# Nanobody design against a lysozyme inhibitor domain

## The target surface and the starting design

The surface covered by the binder consisted of several β-strands, a small loop of alanine, serine and glycine, a glycine–proline loop and the end of the chain. It belonged to a C-type lysozyme inhibitor domain-containing protein from Robbsia andropogonis, and the binder was a nanobody. Structures and binding changes alike came from a predictive model, not from laboratory measurements.

Target sequence: MRHGSNARDHHAAAKSLTVPQIQVWTQNTIRYQCDGRKSLTVHYSNAKNEQSFALLNVKDRDMLFVNVSAASGSKYVAGQYSWWTKGPQGTLRDDFAGDNGTDLLTNCKAQQ

Starting nanobody: EVQLVESGGGLVQAGGSLRLSCVASGITSNRIMMAWYRQPPGNERDWVATILLSVPSYADSVKGRFTVSRDNAKNTLYLQMNSLEPEDTATYYCWDFQENIWGQGTLVTVSS

Co-folded model of the target and the binder:
């Protein structure tokens, strides 16, 4: 009898990304109500190294967005997608869809 | 009950500086997001700056001239306004996301 069939014998679990070199200072969750009765939950994290992150679902995939420089507001990017906020409002875009990008969620307003 | 009281508005010459304060009373927890808005005479209320957790962001019209900050020990949100222009003339309002409340506003007038 091999160890592989005891309480720890289960299907190989997906590994999580762990980055111990980046310490999170603050984090919180904001829910948004968007046009078309759509909603979005964003988990914000601010690291001690001055990076900021937004974890949100895009097309049924959780994606980690990183804050980048923007002329106005706050812009977070992950691959071809951008989450752009101005105060309590935001827009989720696929920047490479079509000729000039496509809005995925619009007029998203932070909810208490 | 949380209340917000703005102060620091007044009349200033173009090129001058002012610092606005917004004191929050009745706070039971740290603020997740607070913001400054302004309403120019005869116009709609516009977003100016936000502090989300510890990260500030700005409208493009004020970026580089205005700085938002927060002193959690004093429950006070600040807006440092430098290089003021006549177009900055407005009533400035403080907003708290968690309670969805506004202060009474403080008038800033920038003369030529």
């Amino acid at each position: 009898m091999r160890h592989g069939s005891n309480a720890r014998d289960h299907h190989a679990a997906a590994k999580s990304l762990t980055v111990p070199q980046i310490q999170v200072w603050t984090q919180n969750t904001i829910r948004y109500q968007c046009d078309g009765r759509k909603s979005l939950t964003v988990h914000y994290s601010n690291a001690k190294n001055e990076q900021s992150f937004a974890l949100l679902n895009v097309k049924d995939r959780d994606m980690l967005f990183v804050n980048v420089s923007a002329a106005s507001g706050s812009k977070y990017v992950a691959g071809q997608y951008s989450w752009w906020t101005k105060g309590p409002q935001g827009t989720l875009r696929d920047d490479f869809a079509g000729d000039n990008g496509t809005d995925l969620l619009t007029n998203c307003k932070a909810q208490q | 009950e949380v209340q917000l009281v703005e102060s620091g508005g007044g009349l200033v010459q173009a090129g001058g500086s002012l610092r606005l304060s917004c004191v929050a009373s009745g706070i039971t927890s740290n603020r997740i997001m607070m913001a400054w808005y302004r309403q120019p005479p005869g116009n709609e209320r516009d977003w100016v700056a936000t502090i989300l957790l510890s990260v500030p962001s700005y409208a493009d019209s004020v970026k580089g001239r205005f700085t938002v900050s927060r002193d959690n020990a004093k429950n006070t949100l600040y807006l440092q306004m430098n290089s003021l222009e006549p177009e900055d003339t407005a009533t400035y309002y403080c907003w708290d996301f968690q309670e969805n409340i506004w202060g009474q506003g403080t008038l800033v007038t920038v003369s030529s």

Numbering was sequential along each chain, rather than by an antibody scheme. The nanobody's CDR2 lay across target Q27, Y44 and N46 and reached target G73 and S74. CDR1 and CDR3 met target I30 and P88, with CDR3 extending to Q112 at the target's end. Each candidate carried replacements in the nanobody and was compared with the working design, the best one up to that point.

## V55W and Y58I

With V55W and Y58I, the candidate was predicted to bind far worse. In CDR2, V55 had only grazed target N46 and S52, while Y58 had shared a backbone hydrogen bond with target G73. The model could not place the candidate reliably. Tryptophan may have been too bulky, but the replacements were not tested separately.

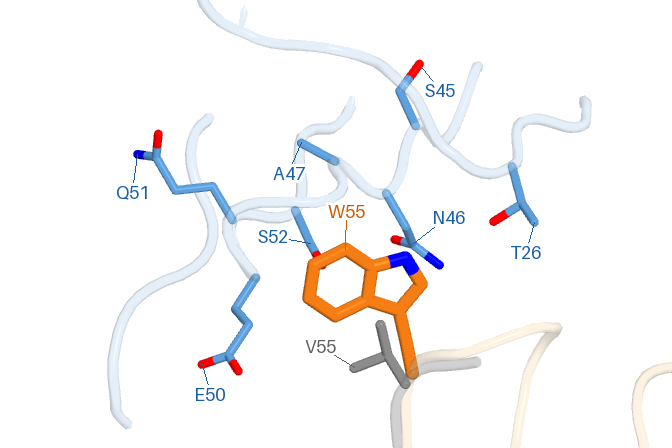
V55W overlaid on the working design near target N46 and S52, with the old side chain gray, the new one orange and target residues blue. These views use one predicted model apiece and draw its polar contacts as dashes; the description keeps to bonds found in a majority of the models.

## L53I

The predicted effect of L53I was negative. Leucine at this CDR2 position had rested against target Q27, Y44 and N46, whereas isoleucine met target T26 and N28. The side chains differed only in their branching, which suggested that shape mattered here as well as hydrophobicity.

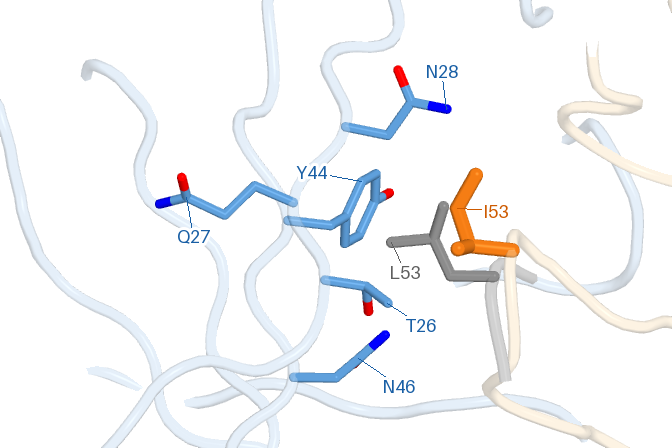
L53I among target T26, Q27, N28, Y44 and N46.

## T50L and N100R

Together, T50L and N100R made binding much less likely, by the model. T50 in CDR2 had touched target G87, and N100 in CDR3 had touched target Q112. No dependable complex emerged. Leucine might have crowded the target's glycine, although the long, charged arginine could also have contributed.

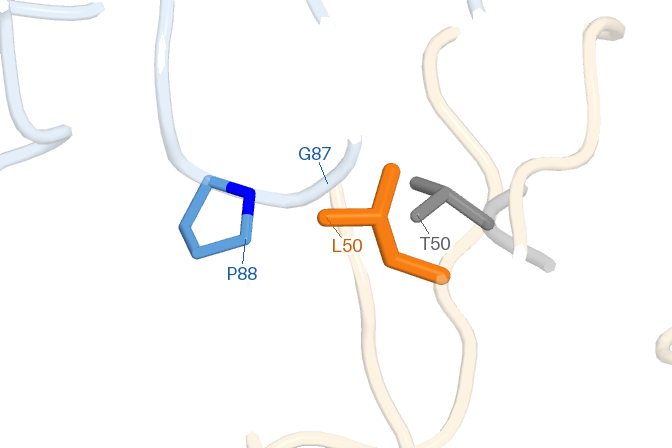
T50L beside target G87 and P88.

## S54L

S54L was predicted to improve binding, and this candidate became the working design. The CDR2 serine had hydrogen-bonded to target N46. Leucine gave up the hydroxyl but stayed against that residue and also reached target W25 and T26. Covering more of this strand surface, including the aromatic tryptophan, plausibly accounted for the gain.

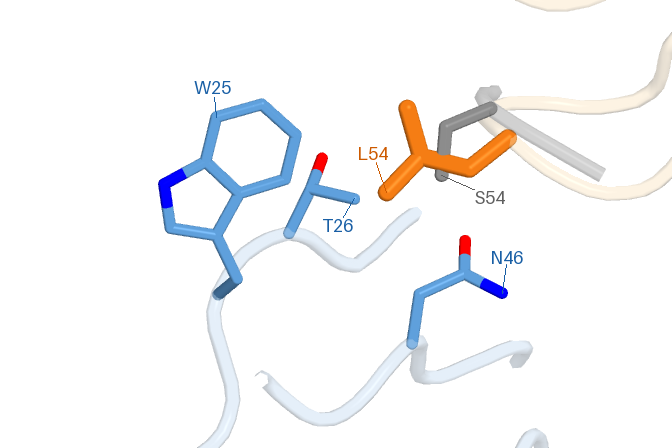
S54L beside target W25, T26 and N46.

## L52I

The L52I candidate was expected to be a weaker binder. Isoleucine kept the CDR2 contact with target Y44 and added target I30, but its neighbors shifted. Binder P56 gained a backbone hydrogen bond to target S74, while binder Y58 lost its bond to target G73. Binder L53 and L54 also lost touch with target N28 and T26, respectively. The rearrangement apparently cost more than the new contacts returned.

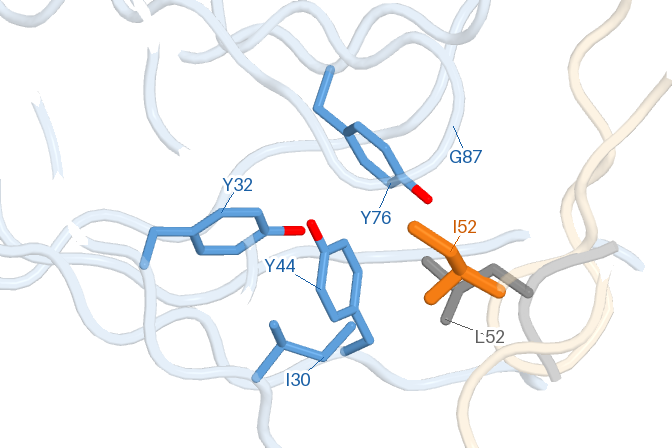
L52I among target I30, Y32, Y44, Y76 and G87.

## L53M and L54M

The pair L53M and L54M was predicted to impair binding. In CDR2, M53 retained leucine's partners, by then target T26, Q27, N28, Y44 and N46. M54 kept target W25 and N46 but lost target T26. That loss, or the cost of ordering flexible methionines, may have explained the result.

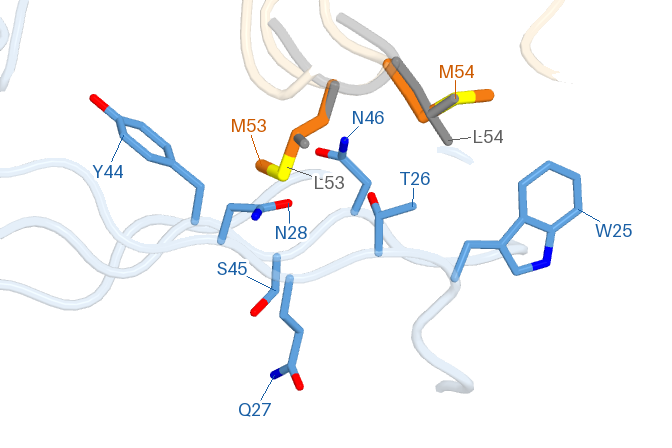
L53M and L54M against target W25 to N28 and Y44 to N46.

## L54S and Q98N

A candidate carrying L54S and Q98N was predicted to bind worse. The restored serine made only marginal contact with target W25, T26 and N46, where leucine had fitted closely. In CDR3, residue 98 just skimmed target Q112 both before and after. The contacts therefore pointed toward position 54, consistent with the earlier S54L result.

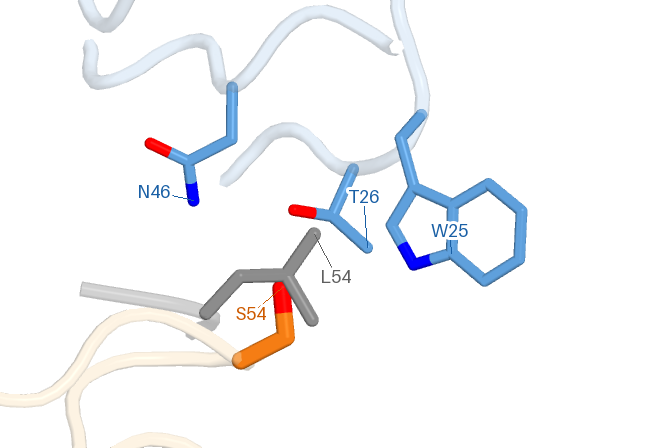
L54S next to target W25, T26 and N46.

## W95I

W95I had a large negative predicted effect. The CDR3 tryptophan had lain against target P88, and with isoleucine the model found no convincing arrangement. A broad aromatic face probably suited the proline ring in a way that a smaller, branched side chain could not.

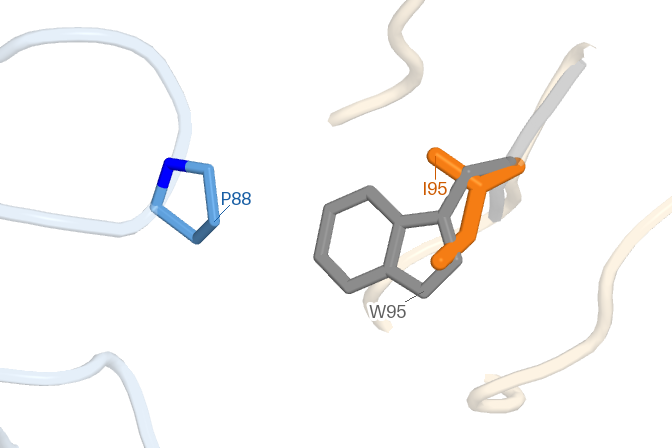
W95I superimposed on the working design beside target P88.

## L52V and F97G

By the model, the candidate with L52V and F97G was far less likely to bind. L52 in CDR2 had contacted target Y44. F97 in CDR3 had nestled among target I30, A110, Q111 and Q112, with a backbone hydrogen bond to the last. The new contacts were uncertain, but both replacements removed nonpolar surface, and glycine may also have loosened CDR3.

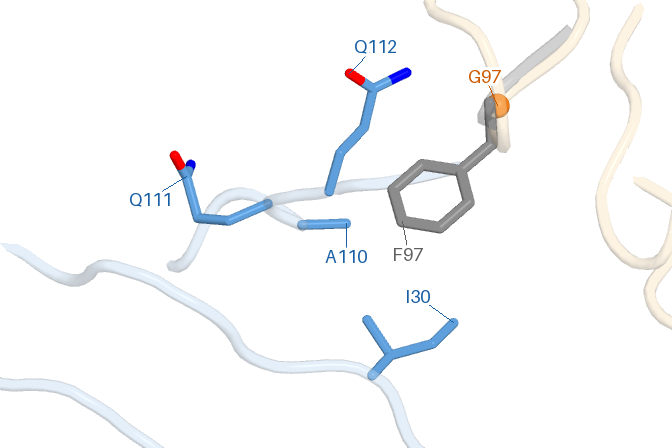
F97G overlaid on the working design among target I30, A110, Q111 and Q112.

## S57A and N100D

With S57A and N100D, the nanobody was predicted to bind better, and both joined L54 in the working design. Alanine in CDR2 sat against target G73 and S74, as serine had. In CDR3, N100 had by then only brushed target Q112, whereas aspartate lay closer. A carboxylate could have suited that polar glutamine, but neither replacement was isolated.

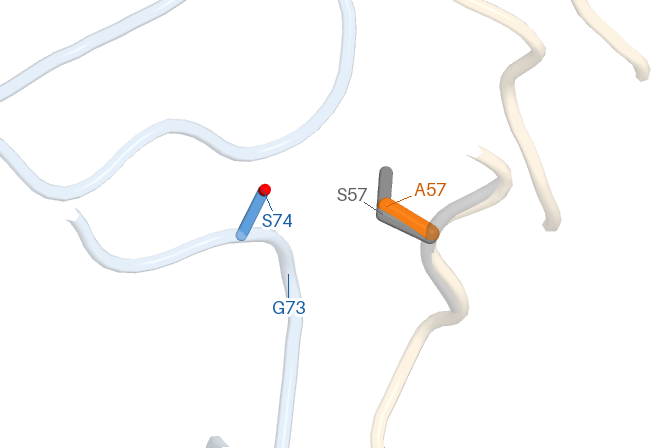
S57A beside target G73 and S74.

## L52I and W95L

Combining L52I with W95L was predicted to impair binding severely. The original residues had met target Y44 and P88, respectively, and the candidate's position on the target was unresolved. L52I had already been unfavorable alone, and losing the aromatic ring at binder position 95 probably added to the damage.

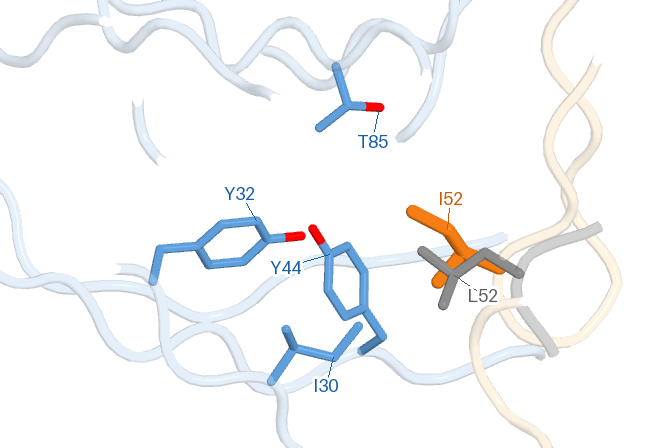
L52I near target I30, Y32, Y44 and T85.

## I32T and F97T

I32T with F97T was expected to give a much weaker binder. I32 in CDR1 had covered target N28 and I30, while F97 in CDR3 had bridged target I30 and the chain's end. No trustworthy interface was predicted. Small, polar threonines presumably made poorer partners for the target's isoleucine, though their separate effects were unknown.

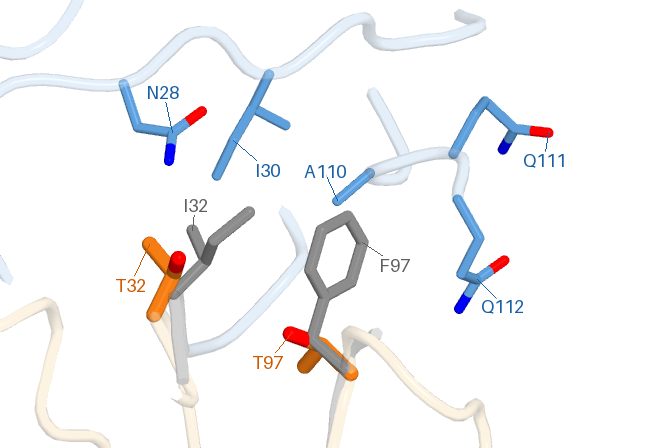
I32T and F97T superimposed on the working design near target N28, I30 and A110 to Q112.

## T50Y

T50Y alone was predicted to make binding far worse. The CDR2 threonine had sat directly against target G87, and the tyrosine candidate could not be positioned with confidence. Because glycine lacked a side chain, the chains probably approached too closely here to admit an aromatic ring.

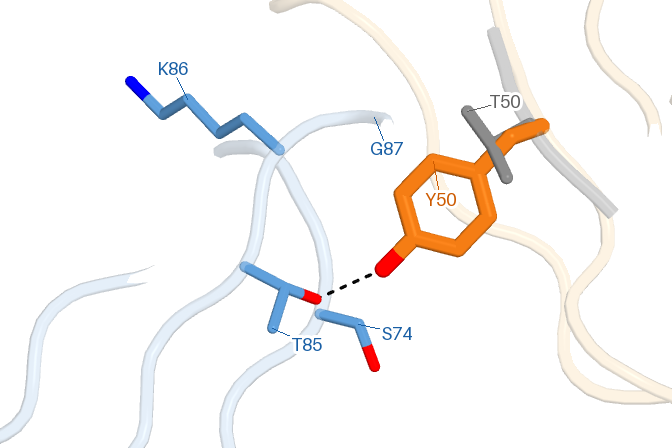
T50Y near target S74, T85, K86 and G87.

## L54D

L54D left predicted binding about the same, so the working design kept leucine. L54 had touched target W25, T26 and N46, by then with a backbone hydrogen bond to the last. Aspartate instead relied on hydrogen bonding to target N46, while binder L53 lost target Y44 and binder A57 lost target S74. A polar interaction apparently could compensate for lost packing, so this CDR2 position did not strictly need a hydrophobic residue.

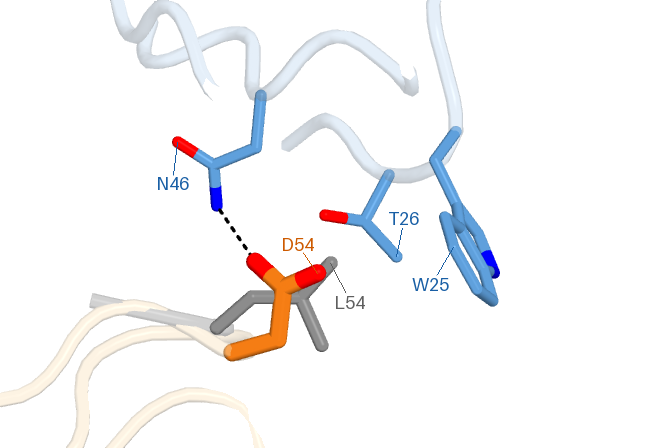
L54D beside target W25, T26 and N46.

## T50V and W95Q

The predicted effect of T50V with W95Q was strongly negative. These CDR2 and CDR3 positions had contacted adjacent target residues, G87 and P88, and no reliable complex remained to inspect. Valine preserved threonine's size but removed its hydroxyl, while glutamine removed the aromatic face. The W95I result made the latter a likely contributor, without clearing valine.

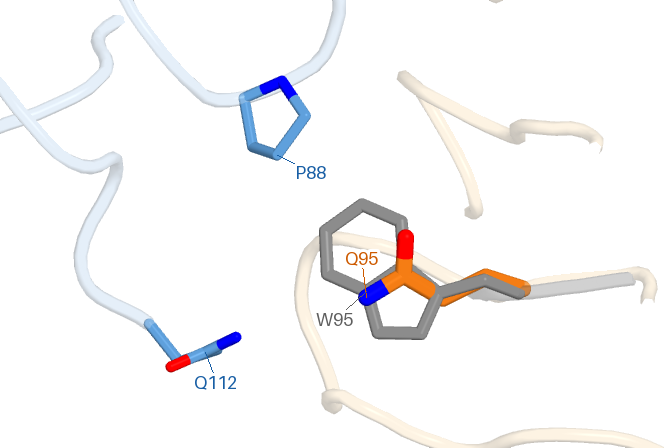
W95Q overlaid on the working design near target P88 and Q112.

## V55T and A57S

The candidate with V55T and A57S was more likely to bind, by the model, and became the working design. V55 had made only glancing contacts, whereas the similarly sized threonine hydrogen-bonded to target N46 and S52. The restored S57 kept target G73 and S74, and nearby in CDR2, L53 lost contact with target N46. The new hydrogen bonds offered the likeliest explanation, although V55T was never tested alone.

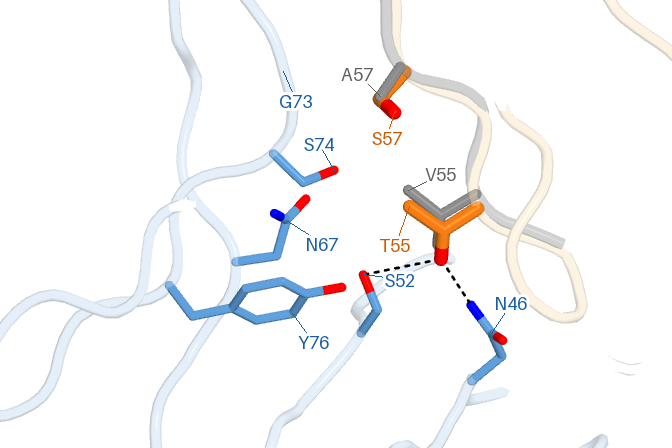
V55T and A57S among target N46, S52, N67, G73, S74 and Y76.

## M33V and A59T

M33V and A59T together gave a candidate that was expected to be a far weaker binder. M33 in CDR1 had rested on target P88, while A59 in CDR2 had scarcely reached target S72. The model settled on no credible placement, so the new contacts were unknown. The shorter, branched valine may have failed to cover the target's proline, but the added bulk of threonine could not be ruled out as a cause.

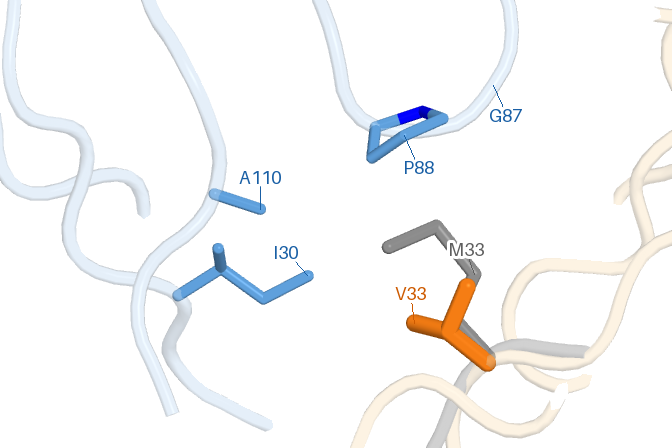
M33V superimposed on the working design near target I30, G87, P88 and A110.

## The final design

The best design overall carried S54L, V55T and N100D, with position 57 back at serine. It was predicted to bind far better than the starting nanobody, and its interface was modelled with confidence.

Final nanobody: EVQLVESGGGLVQAGGSLRLSCVASGITSNRIMMAWYRQPPGNERDWVATILLLTPSYADSVKGRFTVSRDNAKNTLYLQMNSLEPEDTATYYCWDFQEDIWGQGTLVTVSS

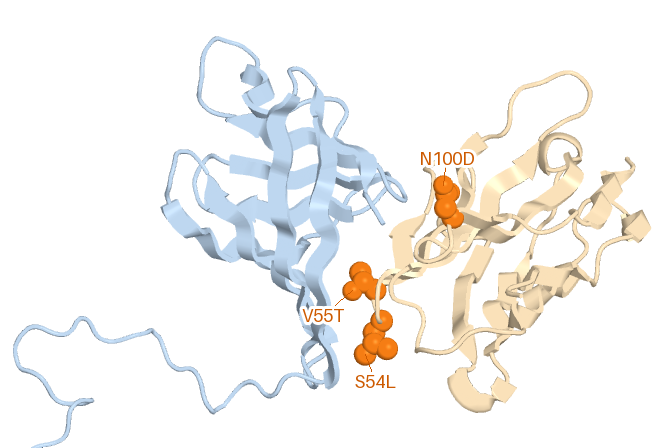
The whole final complex, with the target pale blue, the binder pale orange and the side chains changed from the start as orange spheres.

## What this target wanted from a binder

The predictions favored keeping the binder's aromatic W95 against target P88 and its compact T50 against target G87. They also supported large nonpolar side chains at binder I32 and F97 around target I30, and at binder M33 beside target P88, though that evidence came only from paired replacements. Along CDR2, they preferred leucine to isoleucine at positions 52 and 53, near target Y44.

At binder position 54, leucine spanning target W25, T26 and N46 did about as well in the model as aspartate bonding to target N46. The favored combinations also included a small hydroxyl-bearing residue at binder position 55, facing target N46 and S52, and aspartate at binder position 100, beside target Q112.

The changes to avoid, by the model, were added bulk at binder position 50, β-branching at 52 or 53, and smaller side chains facing target I30 and P88.